Designing a nanobody against a cytoplasmic protein from Rhodosorus marinus

The target is a cytoplasmic protein from the red alga Rhodosorus marinus, or possibly one domain of it.

Target sequence: MVGVVITIRLIRDFEYRNVKLMVMRDVDLSCSGAELKANILKRIAEESVFVTLRRSDLNTLKIHQLSAHQYKDQNLVVNLDRDDWVIEDSDRLEDKGVSAEAEISFYNNDAYWSFKQNPVVKW

The binder is a nanobody of 113 residues, starting from: QVQLQESGGGLVQPGGSLRLSCAASGTSDRLYLMGWYRQAPGKERELVASIWIDGDAFYAESVEGRFTISRDNVKNTLYLQMNSLKPEDTAMYYCRDLVRSSWGQGTQVTVSS

Backbone model:
């Protein structure tokens, strides 16, 4: 299978919607969630544009959009309705339904659950 | 569940060297990204160096040129060679699996004149 392009939504905080986008090219959809996390963390460490994320404990991958043709709630940076869309370390991306031009959120799980209890955006 | 055990800490004079080791066990999965953190008293834990499974490494500015991170993928062991040690390097040093967010118990490094 040839690699695809996906977009990672790096969420620094949910209330102020501090999100940076990272385009991942040539992604092998048979790779695991653990491998994807490692690649994302490597780019955060290497690329200066992501320096503000280096002290964030980003630890959880969750599908935001499975492919380019889906619409999503534009007021939220993460899908609150589909907790079954979390990608676990051992999951293969393709088994979770990820395809070309999918969007995947990467965030801190404790912050996510805190936000979900009172999902009021401040900005 | 990955288990991480640090060793190699101790007391050393300024300008000296130490080599830290971290043995990882309890997992059959590949350890894609490992790192060393440190925490001085009253300060936040900070990343010192990290290393990807292929050997690419990243260093904090405060240690670049003095510290070398390395790994042995056969033994699942992470190393930190610390040269030209300064009193400000005094801290508890922790090994971490950055993907699983697992921590070791730490090993103390004290640099004292």
């Amino acid at each position: 299978m040839v690699g695809v392009v996906i977009t990672i939504r790096l969420i620094r905080d949910f209330e102020y919607r501090n999100v940076k986008l990272m385009v991942m090219r040539d992604v092998d959809l048979s790779c695991s969630g653990a491998e994807l996390k490692a690649n994302i963390l490597k780019r955060i460490a290497e690329e200066s544009v992501f320096v503000t994320l280096r002290r964030s404990d980003l630890n959880t991958l969750k599908i935001h959009q499975l492919s380019a043709h889906q619409y999503k709630d534009q007021n939220l940076v993460v899908n609150l309705d589909r907790d079954d869309w979390v990608i676990e370390d051992s999951d293969r991306l393709e088994d979770k339904g990820v395809s070309a031009e999918a969007e995947i959120s990467f965030y801190n799980n404790d912050a996510y659950w805190s936000f979900k209890q009172n999902p009021v955006v401040k900005w | 569940q990955v288990q991480l055990q640090e060793s190699g800490g101790g007391l050393v004079q300024p300008g000296g060297s130490l080599r830290l080791s971290c043995a990882a066990s309890g997992t059959s999965d590949r350890l894609y990204l490992m790192g060393w953190y440190r925490q001085a008293p009253g300060k936040e834990r900070e990343l010192v160096a990290s290393i990807w499974i292929d050997g690419d490494a990243f260093y904090a500015e405060s240690v670049e040129g003095r510290f070398t991170i390395s790994r042995d993928n056969v033994k699942n062991t992470l190393y930190l060679q610390m040269n030209s040690l300064k009193p400000e390097d005094t801290a508890m040093y922790y090994c971490r699996d950055l993907v699983r967010s697992s921590w070791g118990q730490g090993t103390q490094v004290t640099v004292s004149s």

The site lies mainly along a helical stretch of the target, where nonpolar Ala34, Ala38, Leu41 and Ala45 sit among charged Glu35, Lys37, Lys42 and Glu46. Loops add Asp57 and Asp89. Numbering is sequential along each chain and follows no antibody scheme. All structures and outcomes here are computed predictions, and none has been checked by experiment.

1. Tyr32Leu/Phe58Leu, in the binder's CDR1 and CDR2, is predicted to improve binding and is carried forward. The starting design cannot be placed reliably on the target, but now Leu32 rests on target Ala34, Glu35 and Ala38, and Leu58 on target Ala45. Leucine plausibly suits the shallow surface left by these alanines, although neither mutation can be credited alone.

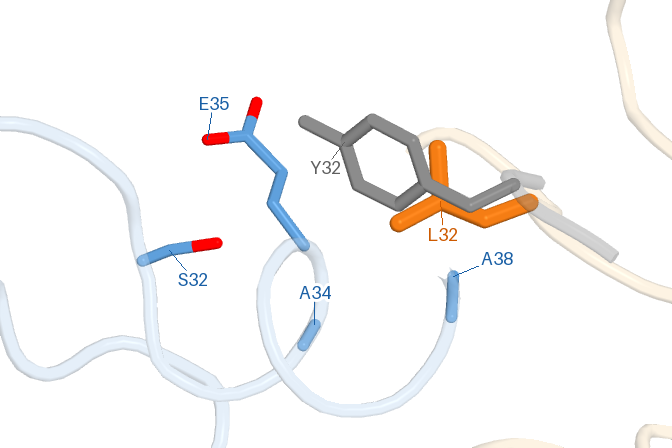
Tyr32Leu beside target Ala34, Glu35 and Ala38, with the old side chain gray, the new one orange and target residues blue. These views use one predicted model apiece and draw its polar contacts as dashes; the text goes by what most predictions agree on, which may be fewer bonds.

2. Val99Thr, in CDR3, ranks far worse than the best design so far and is dropped. Valine lies against target Ala34, Lys37 and Ala38, and with threonine the nanobody has no dependable placement. The two are nearly the same shape, so the likely cost is putting a hydroxyl where a methyl group meets nonpolar surface.

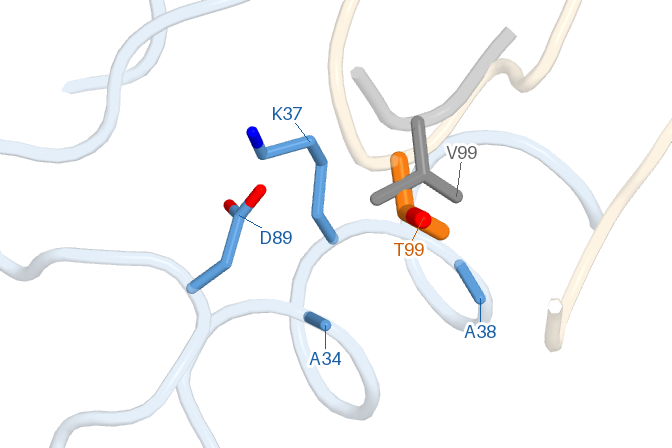
Val99Thr with target Ala34, Lys37, Ala38 and Asp89.

3. Leu32Gln leaves predicted binding about the same, so leucine stays. Glutamine still touches target Ala34 and Glu35 but gives up Ala38, which binder Trp52 picks up. The salt bridge from binder Arg30 to target Glu35 also disappears. This end of the interface seems able to absorb a neutral polar side chain and some rearrangement.

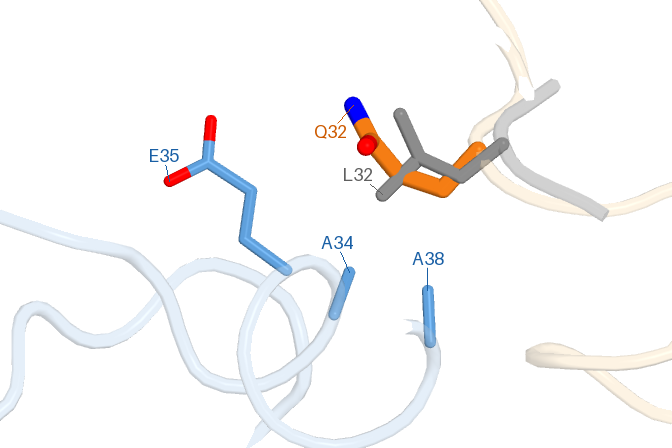
Leu32Gln with target Ala34, Glu35 and Ala38.

4. The Arg30Gly/Leu58Tyr variant is expected to be a weaker binder and is set aside. Beforehand, Arg30 in CDR1 pairs with target Glu35 and Leu58 covers target Ala45; afterward the binding mode is uncertain. The previous variant loses that salt bridge at no net cost, so glycine's flexibility or tyrosine's hydroxyl may matter more, but their effects cannot be separated.

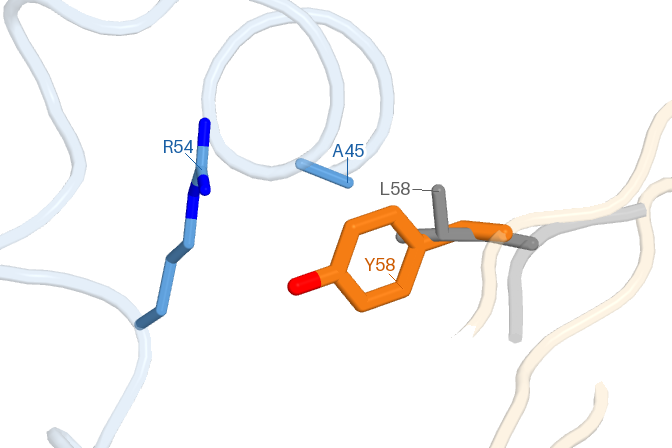
Leu58Tyr with target Ala45 and Arg54.

5. Asp56Asn/Val99Phe underperforms badly in silico and is not kept. Asp56, in CDR2, forms a salt bridge with target Lys42 while sitting near the like charge of target Glu46, so asparagine would remove both an attraction and a repulsion. The variant has no reliable pose. Phenylalanine may be too bulky for valine's place against target Ala34, Lys37 and Ala38, though either mutation could be responsible.

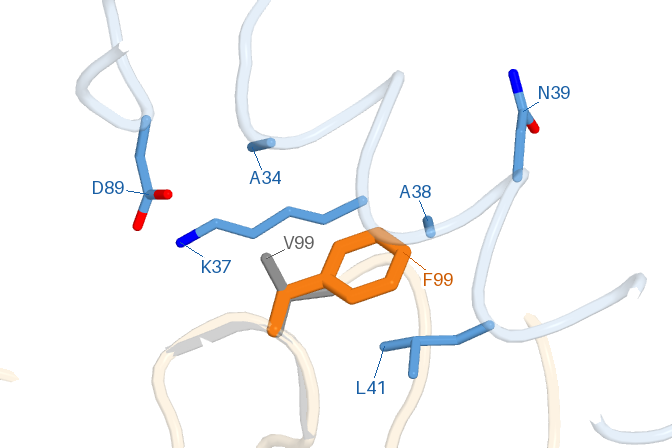
Val99Phe, laid onto the earlier design's pose, near target Ala34, Lys37, Ala38 and Leu41.

6. With Trp52Phe, in CDR2, the nanobody is predicted to bind more tightly, and this becomes the best design so far. Tryptophan leans on target Lys42, while phenylalanine reaches Ala38 as well. An aromatic face can lie along the hydrocarbon part of a lysine, and in this background the smaller ring may settle more easily against the helix.

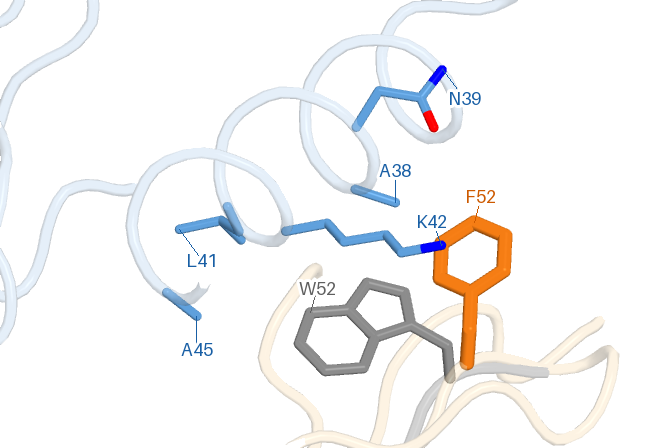
Trp52Phe with target Ala38, Leu41, Lys42 and Ala45.

7. Leu58Met ranks about the same, and leucine is retained. Both side chains sit on target Ala45. Methionine is similarly sized and nonpolar, and its extra flexibility finds no new partner.

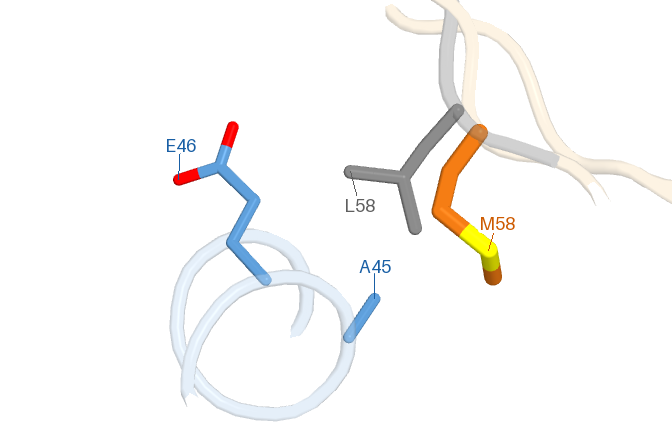
Leu58Met with target Ala45 and Glu46.

8. Asp56Thr/Leu98Ile is predicted to improve binding greatly, and both mutations are carried forward. Thr56 trades the salt bridge to target Lys42 for packing against it, and no longer holds a negative charge near target Glu46. In CDR3, Leu98 only grazes target Leu41 and Ile98 makes no lasting contact, while binder Ser101 loses its hydrogen bond to target Asp57. Relief of the repulsion is an appealing explanation, but isoleucine could also help indirectly by shaping its loop.

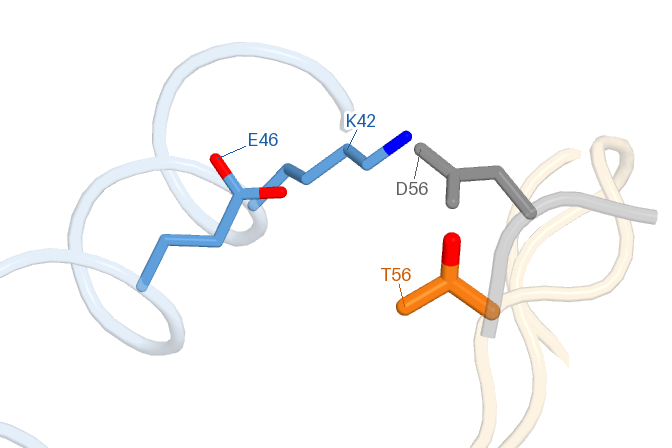
Asp56Thr with target Lys42 and Glu46.

9. Asp54Gln, also in CDR2, is expected to give a much weaker binder and is discarded. Aspartate makes a salt bridge with target Lys42, whereas glutamine just brushes it. With position 56 now neutral, Asp54 is the binder's remaining charged partner for that lysine, which probably explains the size of the loss.

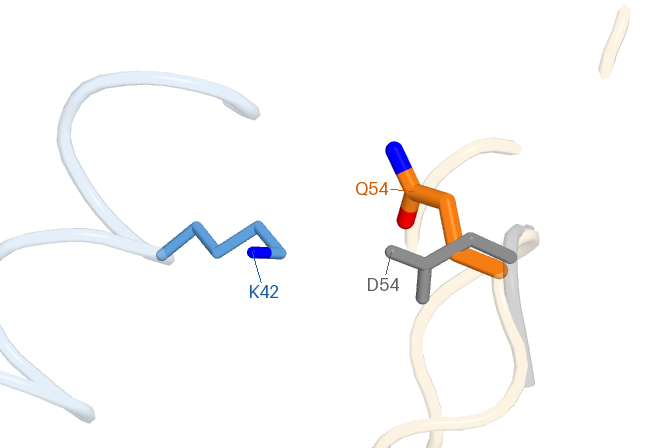
Asp54Gln with target Lys42.

10. Phe52Glu/Arg96Lys ranks far worse and is dropped. In the best design so far, Phe52 now lies on target Leu41 and Lys42, and Arg96 in CDR3 forms a salt bridge with target Asp57. The variant cannot be placed with confidence. Glutamate brings a charge to a largely nonpolar contact, and lysine keeps arginine's charge but lacks its reach and hydrogen-bonding geometry, so both could contribute.

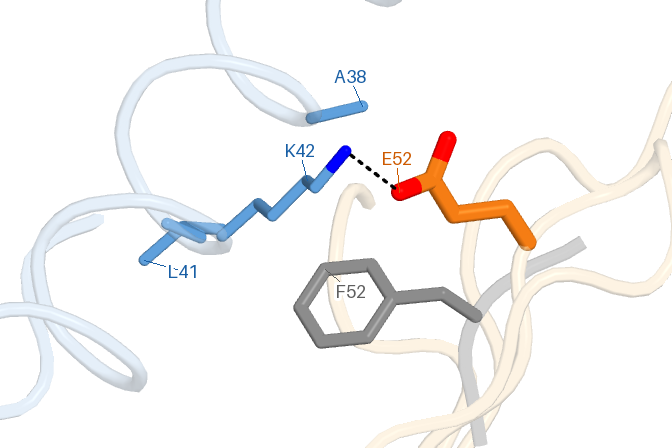
Phe52Glu with target Ala38, Leu41 and Lys42.

11. Ser28Thr, in CDR1, makes no real difference to predicted binding, and serine stays. Neither residue holds a contact with the target, so the added methyl group presumably has nothing to act on.

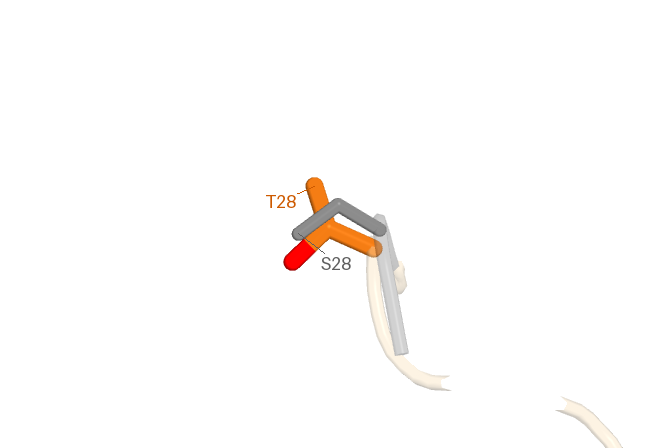
Ser28Thr, with no target residue near enough to be drawn.

12. Phe52Gln is predicted to impair binding severely and is rejected. Without the ring against target Leu41 and Lys42, no convincing complex forms in the model. This mutation comes alone and adds no charge, which points to the loss of a broad nonpolar surface as the cause.

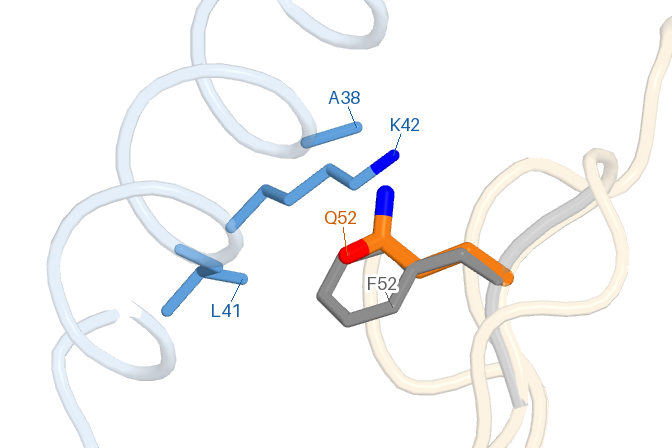
Phe52Gln, laid onto the earlier design's pose, with target Ala38, Leu41 and Lys42.

13. The Leu32Lys/Arg96Tyr variant is predicted to bind far more weakly and is not kept. Its pose is unresolved, so only the old contacts guide us. Tyrosine cannot reproduce the salt bridge to target Asp57, and lysine puts a charge where leucine covers target Ala34 and Ala38, albeit with Glu35 nearby. Either change could account for the result.

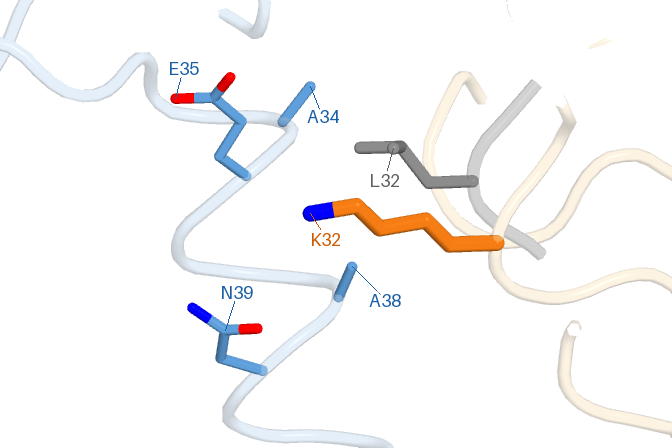
Leu32Lys with target Ala34, Glu35 and Ala38.

14. Phe52Thr underperforms by a wide margin in silico, so phenylalanine remains. Once again the nanobody has no trustworthy placement. Threonine is short and partly polar, and probably cannot span target Leu41 and Lys42 as the ring does.

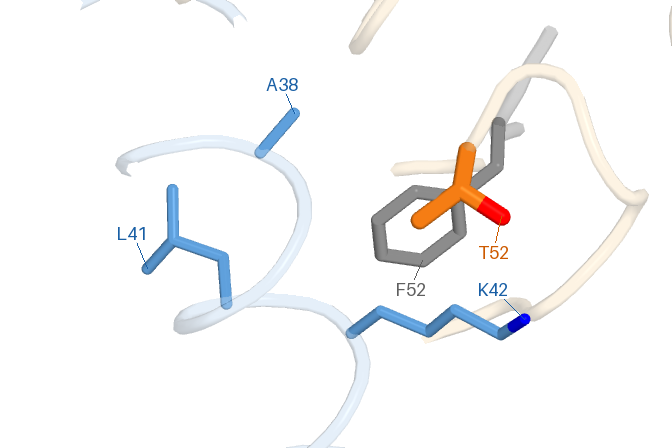
Phe52Thr with target Ala38, Leu41 and Lys42.

15. Phe52Trp, a return to the starting residue, ranks about the same and is not adopted. Tryptophan keeps target Leu41 and Lys42, adds Ala38 and Ala45, and hydrogen-bonds to the Ala38 backbone, while binder Thr56 gains a hydrogen bond to Lys42. The contacts do not explain why this richer interface brings no gain. Phenylalanine's advantage in variant 6 apparently depends on the surrounding sequence.

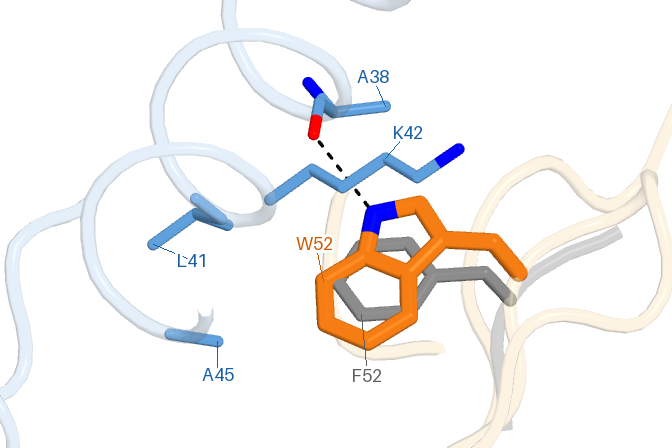
Phe52Trp with target Ala38, Leu41, Lys42 and Ala45.

16. Leu32Val/Phe52Tyr is expected to be a far weaker binder and is set aside. Both mutations are conservative, yet the binding mode becomes uncertain. Valine may be too short to cover target Ala34, Glu35 and Ala38, or tyrosine's hydroxyl may fit poorly near target Leu41 and Lys42. Neither is tested alone.

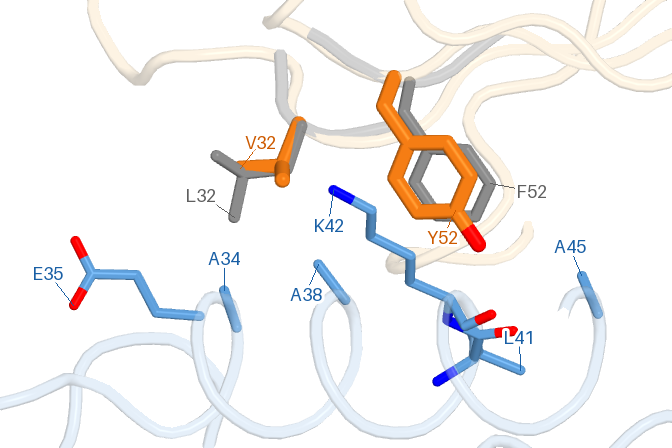
Leu32Val/Phe52Tyr with target Ala34, Glu35, Ala38, Leu41 and Lys42.

17. Leu58Phe, which restores the starting residue, outperforms the best design so far in silico and is kept. Leucine touches only target Ala45, while phenylalanine extends onto Glu46, and that broader packing probably accounts for the gain. In hindsight, Tyr32Leu may be the useful half of variant 1, although the background has since changed.

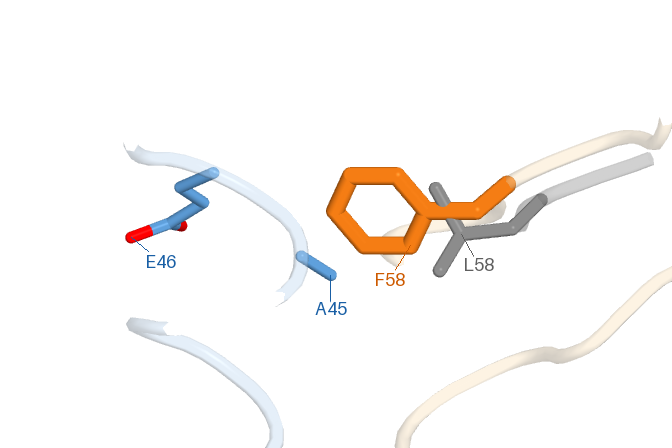
Leu58Phe with target Ala45 and Glu46.

Variant 17 is the best design overall. It differs from the start by Tyr32Leu/Trp52Phe/Asp56Thr/Leu98Ile, ranks far better, and has a confidently predicted interface.

Final sequence: QVQLQESGGGLVQPGGSLRLSCAASGTSDRLLLMGWYRQAPGKERELVASIFIDGTAFYAESVEGRFTISRDNVKNTLYLQMNSLKPEDTAMYYCRDIVRSSWGQGTQVTVSS

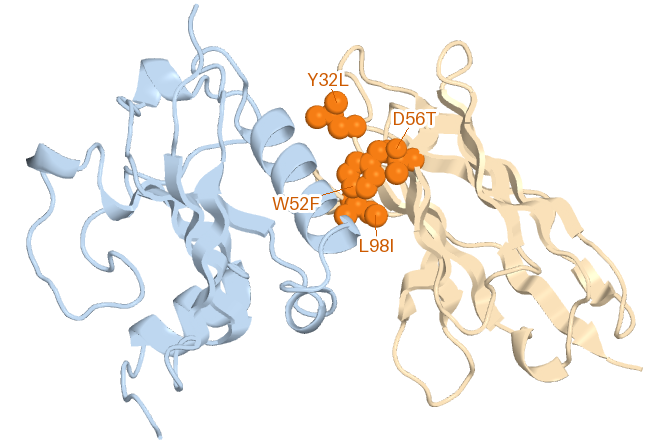
The final complex, with the target pale blue, the binder pale orange and side chains that differ from the start as orange spheres.

Against this target, the predictions favor a binder that covers the nonpolar face of the helix and pairs with the charges around it. Over target Ala34 and Ala38, they favor valine at binder position 99 and leucine at 32, where glutamine is also tolerated. Binder Leu33 rests on target Leu41. Position 52 does best with phenylalanine or, in the later background, tryptophan across target Leu41 and Lys42, and position 58 with phenylalanine over target Ala45 and Glu46.

Among the charges, the clearest predicted preference is for binder Asp54 opposite target Lys42. Binder Arg96 and Arg30 pair with target Asp57 and Glu35 respectively, though neither is mutated alone and the Arg30 bridge appears dispensable. Near target Glu46, the predictions favor neutral threonine at binder position 56, at least together with Ile98. They argue against a hydroxyl at 99, a smaller polar side chain at 52 and loss of the charge at 54, and more tentatively against bulk at 99, an acid at 56 or replacing Arg96.